User: A glutamate sits on a helix of the putative mRNA interferase YoeB from Bacteroidota, with a nanobody's loops gathered around it. How do they meet this target?

Target: MGKYSVELVGTSKEDLQKIHKSGNKAIIKKIEALFLELSEHPQTGTGKPERLKNLPDMWSRRLDKKNRLLYTISEDLVVVYVVSLQGHYDDK

Starting nanobody: QVQLQESGGGSVQPGGSLTLSCAASGYTDGIIQTGWFRQAPGKENEGVAAIFSGSRVTTYADSVKGRFTISRDNAKDTVYLRMNSLKPEDTAIYYCASSYSFSYRPEYFDYWGQGTQVTVSS

Co-folded model of the target and the binder:
Amino acid sequence: MGKYSVELVGTSKEDLQKIHKSGNKAIIKKIEALFLELSEHPQTGTGKPERLKNLPDMWSRRLDKKNRLLYTISEDLVVVYVVSLQGHYDDK
Amino acid sequence: QVQLQESGGGSVQPGGSLTLSCAASGYTDGIIQTGWFRQAPGKENEGVAAIFSGSRVTTYADSVKGRFTISRDNAKDTVYLRMNSLKPEDTAIYYCASSYSFSYRPEYFDYWGQGTQVTVSS
């Protein structure tokens, strides 16, 4: 059971900075809780983890009604790459 | 651009206590994790303790659990490491580091202080 590093890539760093500046403490705490889960068991946990239909290596966790945390998993490097914190991919 | 400044290092006898401080300045929005690493002569950099910015959930290396306490004063953008029951093996340069990422590995931390020496000897 390796410990995954959770690295922000893509737009996620800027997304996190915007969320932090907005003062939304509840979302920040949710993100931190999800980062802990991703570091231990990236395919299970809260926020309805699921693979995206049209992006087969991409995973999703719900942050709130409008926002998702999108990520990929590298088993070789033992890293979870968080790509976006404001993406919306459940819209069909 | 974040700048980190450690303080509080020094020399103590075994069993003594020290408190390190890490003051952050610059654009700190989005920093999720702040922690302490240490490097003893001839050894690799190792994680000591870390704290989340929002939830203040803490993590510790097994070698320091029960002896060290990390805490955060959000109003000052300052993180503290209270070190009790110090042993000679705690002798090292202690570095404050912060990150937009969550990791125990030093290569995933984005900003680093210059370090402060802690020496535990008779």
């Amino acid at each position: 059971m390796g410990k995954y590093s959770v690295e922000l890539v893509g737009t996620s760093k800027e997304d996190l900075q915007k969320i932090h500046k907005s003062g939304n403490k509840a979302i920040i705490k949710k993100i931190e809780a999800l980062f802990l889960e991703l570091s231990e068991h990236p395919q299970t946990g809260t926020g309805k983890p699921e693979r995206l239909k049209n992006l087969p290596d991409m995973w999703s966790r719900r942050l709130d009604k409008k926002n998702r945390l999108l990520y990929t998993i590298s088993e070789d490097l033992v890293v979870v790459y968080v790509v976006s914190l404001q993406g919306h991919y459940d819209d069909k | 651009q974040v700048q980190l400044q450690e303080s509080g290092g020094g020399s103590v006898q075994p069993g003594g206590s020290l408190t390190l401080s890490c003051a952050a300045s610059g654009y700190t929005d989005g920093i999720i994790q702040t922690g302490w690493f240490r490097q003893a002569p001839g050894k690799e950099n190792e994680g000591v303790a870390a704290i989340f910015s929002g939830s203040r959930v803490t993590t510790y290396a097994d070698s320091v659990k029960g002896r060290f306490t990390i805490s955060r004063d959000n109003a000052k953008d300052t993180v503290y490491l209270r070190m009790n029951s110090l042993k000679p093996e705690d002798t090292a340069i202690y570095y404050c580091a912060s990150s937009y990422s969550f990791s125990y590995r030093p290569e995933y931390f984005d900003y680093w202080g210059q370090g402060t020496q802690v020496t535990v000897s008779s």

Model: That glutamate is target E32, hydrogen-bonded by the binder's CDR2. CDR1 reaches target H20, while CDR3 runs along the target strand from S5 to L8. Numbering is sequential along each chain, not an antibody scheme. All structures and binding outcomes here are computed, not measured. Each candidate is compared with the reference, the best design so far.

User: What do the binder edits F102Y and R105G do in CDR3?

Model: F102 packs against target V6, F35, L36 and S39, and R105 hydrogen-bonds to the backbone of target L77 and V78. Predicted affinity is much lower, with no reliable binding pose. Glycine may loosen the loop, but the two edits cannot be separated here.

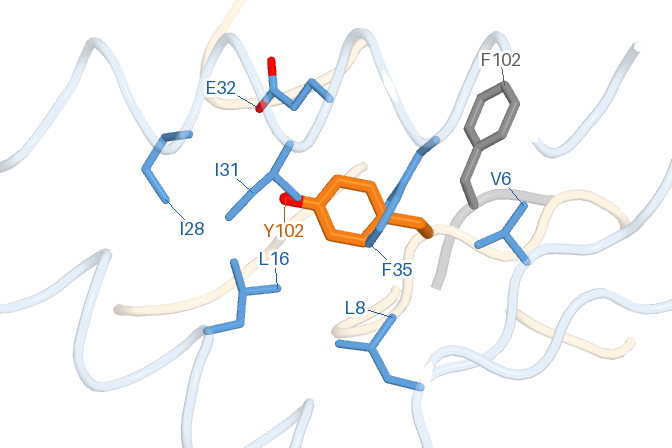
F102Y overlaid on the earlier pose near target V6 and F35, with the old side chain gray, the new one orange and target residues blue. The close-ups each come from a single predicted structure, whose polar contacts are dashed; a bond that most other predictions lack is treated as absent in the text.

User: And G30H with R105W?

Model: G30, in CDR1, bonds through its backbone to target H20, and R105 reaches target L77 and V78. The pair gives far lower predicted affinity and no trustworthy pose. Either bulky ring could crowd its surroundings.

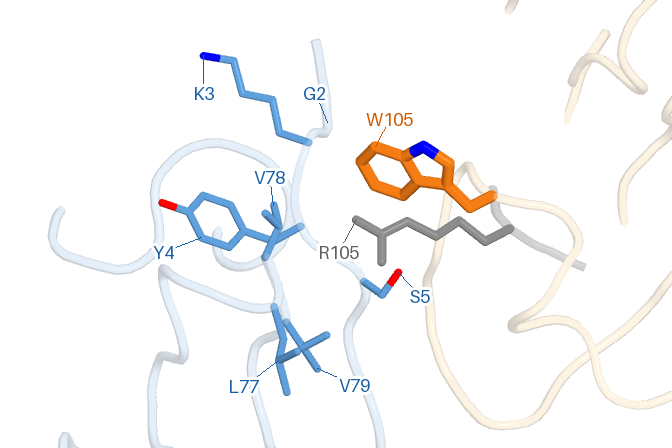
R105W near target S5, L77 and V78.

User: How about F52W and S53N in CDR2?

Model: F52 rests against target E32, which S53 only grazes. Predicted affinity is much lower, and the placement is uncertain. Space beside this helix may be too limited for larger residues.

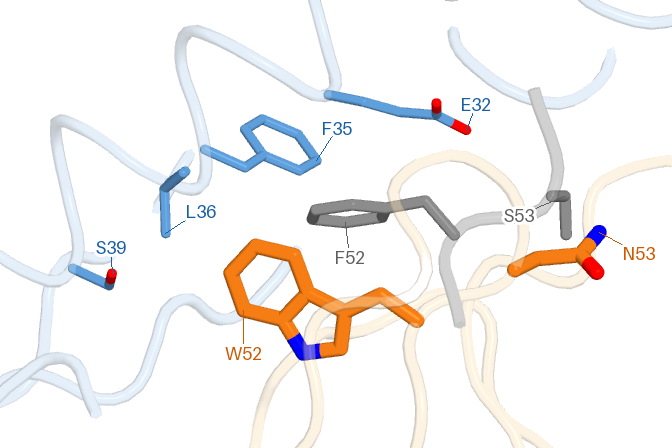
F52W and S53N near target E32 and F35.

User: What about Y104L and Y108F?

Model: In CDR3, Y104 lies against target K3, and Y108 against target S5 and E7. Predicted affinity is higher, so this candidate becomes the reference. L104 now meets target M1, plausibly a good nonpolar partner, while F108 keeps the tyrosine's contacts. Neither edit can take sole credit.

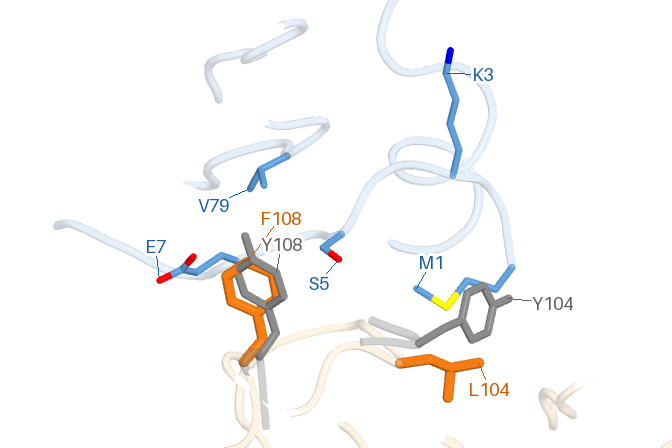
Y104L and Y108F near target M1, K3, S5 and E7.

User: What follows from I32L, S55L and F108S?

Model: Binder I32 nestles against target L16, E32 and F35, S55 hydrogen-bonds to target E32, and F108 covers target S5 and E7. Predicted affinity is far lower, with no dependable pose. Reshaping a nonpolar contact, removing a hydroxyl and losing a ring could each contribute.

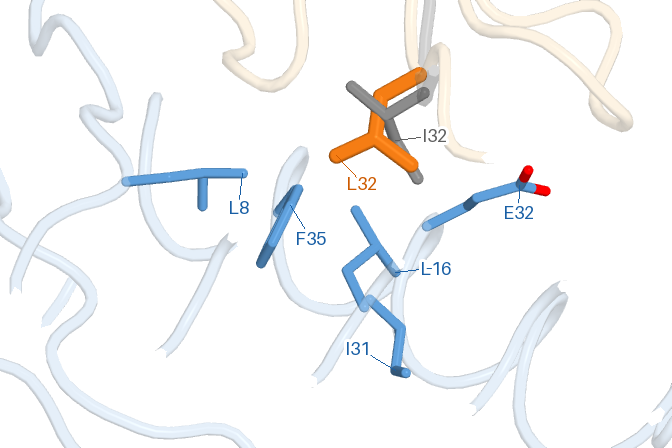
I32L near target L16, E32 and F35.

User: And G30E alone?

Model: G30 supplies the backbone bond to target H20. This edit leaves predicted affinity much lower. The bond disappears, and E30 merely brushes target L16. F52 gains target F35, but I32 loses target E32, S101 its bond to target L8, and F102 its packing on target V6. A side chain here seems to displace the binder.

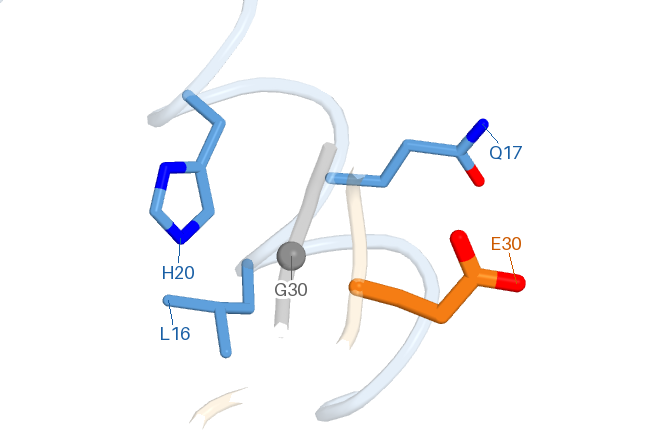
G30E near target L16, Q17 and H20.

User: What do R105K and F108Y do?

Model: In the reference, R105 bonds to target S5 and the L77 and V78 backbone, while F108 lies on target S5 and E7. Predicted affinity is about the same, and the reference stands. Y108 keeps its contacts, but K105 only skims target S5, suggesting that arginine's bonds are dispensable.

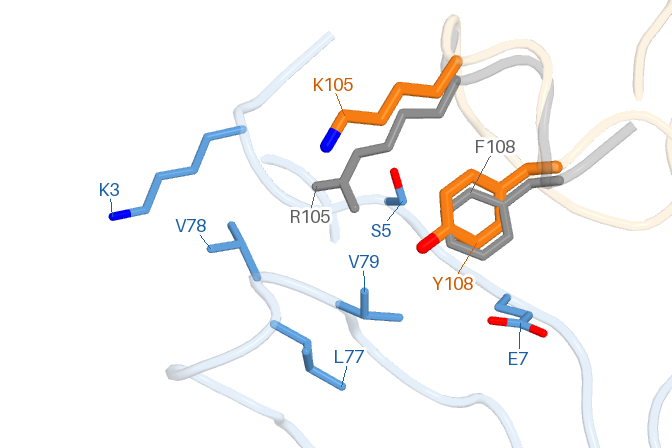
R105K and F108Y near target S5, E7, L77 and V78.

User: What about F102Y by itself?

Model: F102 touches target M1, V6, F35, L36 and S39, and pairs backbones with V6. With tyrosine, predicted affinity is higher, and the edit carries forward. The contacts are unchanged, so they don't explain the gain. The result does point toward R105G as the trouble in the first candidate, although the background differs.

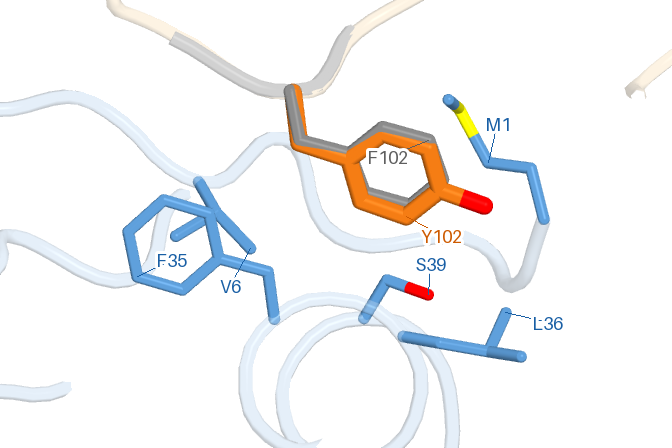
F102Y near target M1, V6, F35, L36 and S39.

User: And F52L?

Model: F52 leans on target E32. Predicted affinity is essentially unchanged, so the reference keeps F52. Leucine makes the same contact, implying that an aromatic ring is optional here.

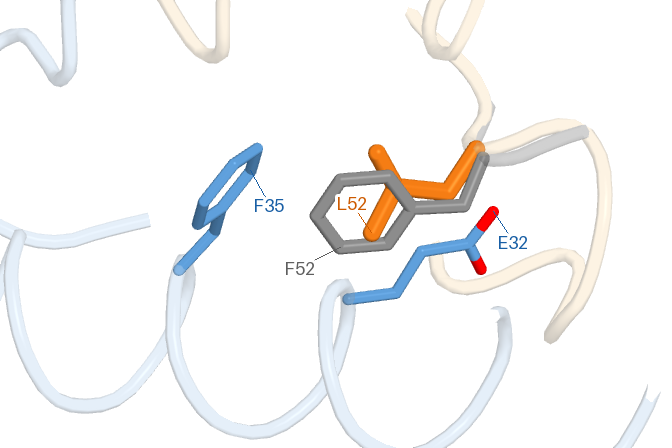
F52L near target E32 and F35.

User: How do S101F and Y102I fare?

Model: S101 bonds to the backbone of target L8, and Y102 spans target strand and helix at V6 and F35. Predicted affinity is far lower, and no convincing pose emerges. Phenylalanine cannot make serine's side-chain bond, and isoleucine may not cover the ring's footprint.

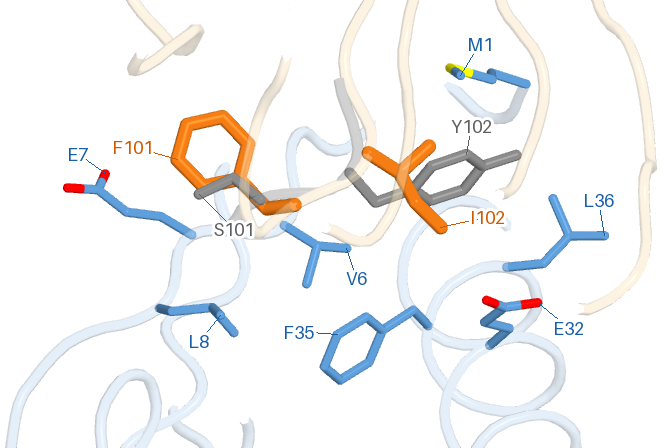
S101F and Y102I near target V6, L8 and F35.

User: What of G30V, T59F and R105H?

Model: G30 bonds to target H20, T59 in CDR2 touches target M1, and R105 bonds to target S5, L77 and V78. Together the edits give much lower predicted affinity, without a reliable pose. Filling the glycine position is one suspect, given G30E.

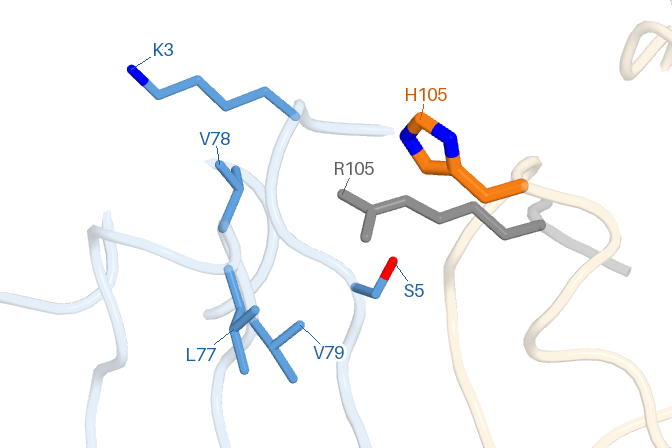
R105H near target S5, L77 and V78.

User: And T59V, S101N and F108Q?

Model: T59 meets target M1, S101 bonds to target L8, and F108 now covers target S5, E7 and V79. Predicted affinity is much lower, with the binding mode unresolved. Asparagine may be too long for serine's bond, and glutamine lacks a flat nonpolar face, but neither is isolated.

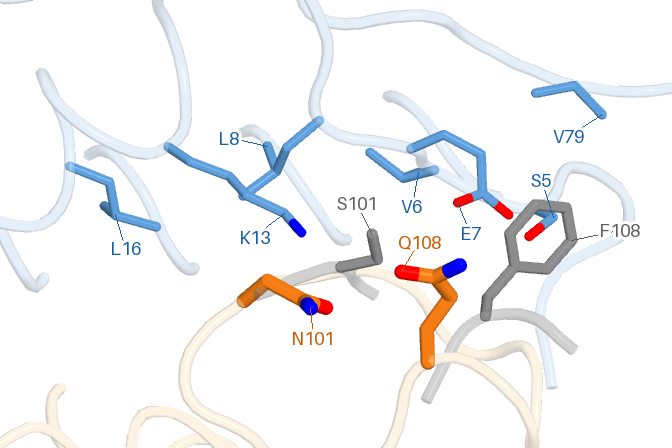
S101N and F108Q near target S5, E7, L8 and V79.

User: What does F108W do?

Model: F108 sits across target S5, E7 and V79. For tryptophan, predicted affinity is far lower. W108 retains only target E7, and R105 loses its bond to target L77. The larger ring probably cannot settle onto these strands.

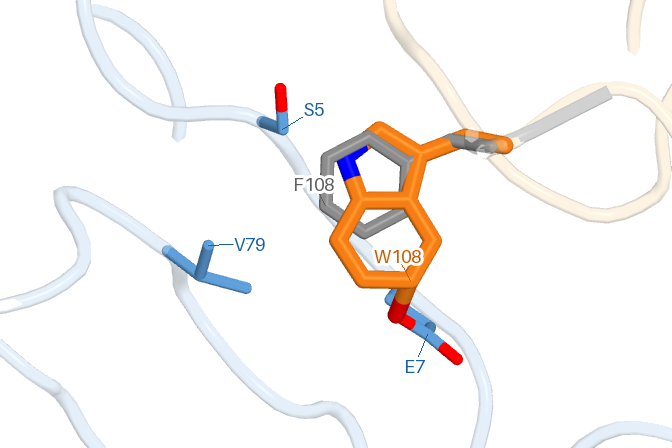
F108W near target S5, E7 and V79.

User: And G30V alone?

Model: G30 makes the backbone bond to target H20. Predicted affinity is much lower with valine. V30 touches target Q17, and D29 takes over the H20 bond. S101 switches from target L8 to E7, while T59 gains a bond to target M1. Since charged and nonpolar replacements both disturb the interface, glycine's size or flexibility likely matters.

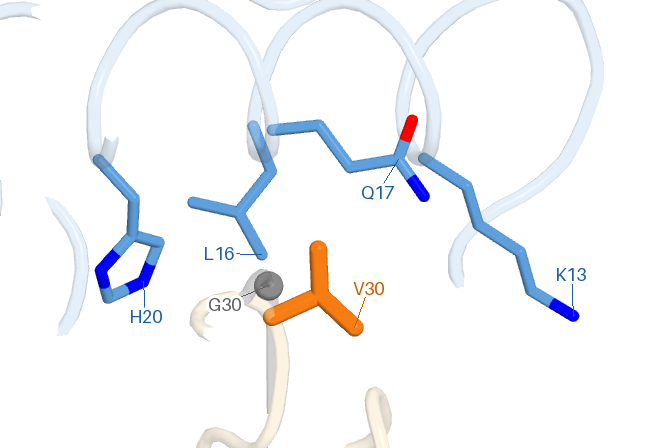
G30V near target Q17 and H20.

User: How about G30L with F108T?

Model: G30 holds target H20, and F108 covers target S5, E7 and V79. The candidate has far lower predicted affinity and no credible pose. Leucine may crowd CDR1, while threonine offers less surface to the strands.

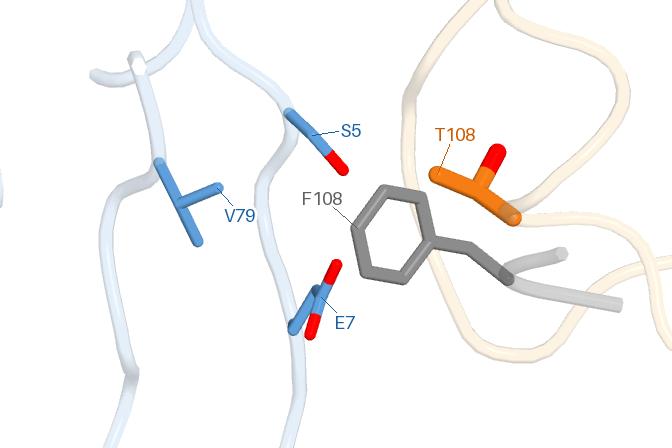
F108T near target S5, E7 and V79.

User: What happens with D29E, Y102F and S103T?

Model: D29, in CDR1, touches target K21, Y102 lies against target V6 and F35, and S103 bonds to target S5. Predicted affinity is much lower. Yet F102 and T103 keep their contacts, E29 adds target H20 and a bond to the K21 backbone, and S101 and R105 gain contacts too. These changes don't explain the loss, though Y102F undoes an earlier gain.

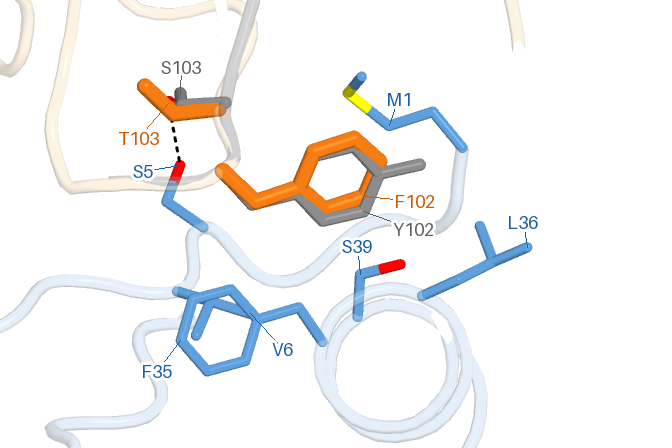
Y102F and S103T near target S5, V6 and F35.

User: And D29Y, G54V and R105K?

Model: D29 touches target K21, G54 bonds through its backbone to target E32, and R105 bonds to target S5, L77 and V78. Predicted affinity is higher, making this the reference. Y29 lies against target H20 and K21. V54 keeps the E32 bond and adds target K25, I28 and K29, while K105 hardly reaches target S5. The added packing, including against the lysines' hydrocarbon stems, plausibly helps, but no edit is isolated.

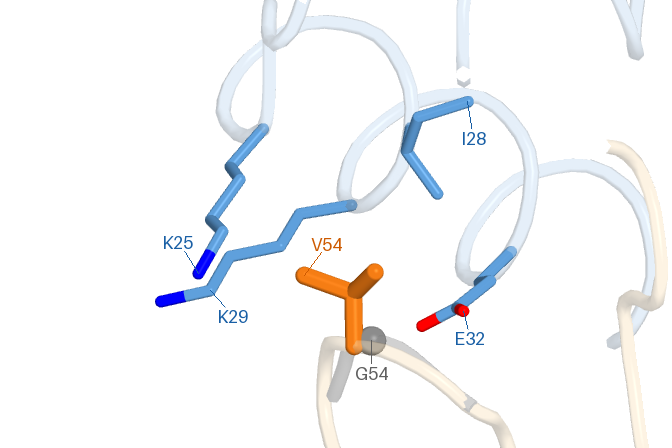
G54V near target K25, I28, K29 and E32.

User: Which design is best overall?

Model: That one, carrying D29Y, G54V, F102Y, Y104L, R105K and Y108F. Its modelled interface is confident, and its predicted affinity is much higher than the starting nanobody's.

Final nanobody: QVQLQESGGGSVQPGGSLTLSCAASGYTYGIIQTGWFRQAPGKENEGVAAIFSVSRVTTYADSVKGRFTISRDNAKDTVYLRMNSLKPEDTAIYYCASSYSYSLKPEFFDYWGQGTQVTVSS

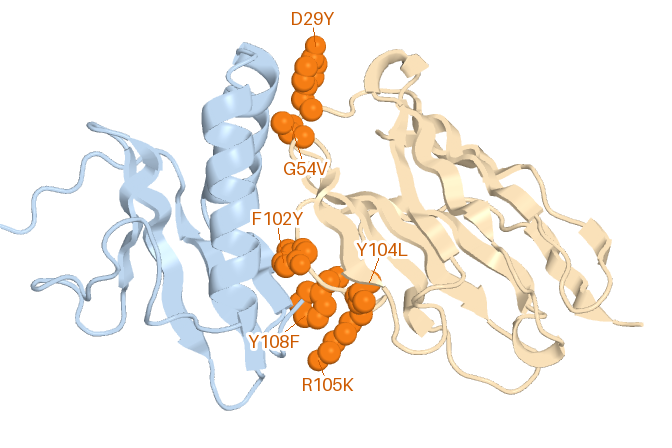
The final complex, with the target pale blue, the binder pale orange and side chains that differ from the start as orange spheres.

User: So what does this target want from a binder?

Model: The predictions favor an aromatic at binder position 102, preferably tyrosine, bridging target V6, F35 and L36. Beside it, small hydroxyl residues at 101 and 103 bond to the target strand, and a single aromatic ring at 108 covers target S5, E7 and V79. Binder position 30 is best left as glycine beside target H20.

Around target E32, the favored design keeps I32, hydrogen bonds from binder residues 53 to 55, and a nonpolar residue at 52, where leucine also serves. Y29, V54 and L104 accompany predicted gains, though only in combinations, and lysine appears acceptable at 105.

The clearest things to avoid are a side chain at 30 and tryptophan at 108. Small or polar replacements for the ring at 108, larger residues at 101, and glycine or rings at 105 also look unfavorable, but that evidence comes only from combined edits.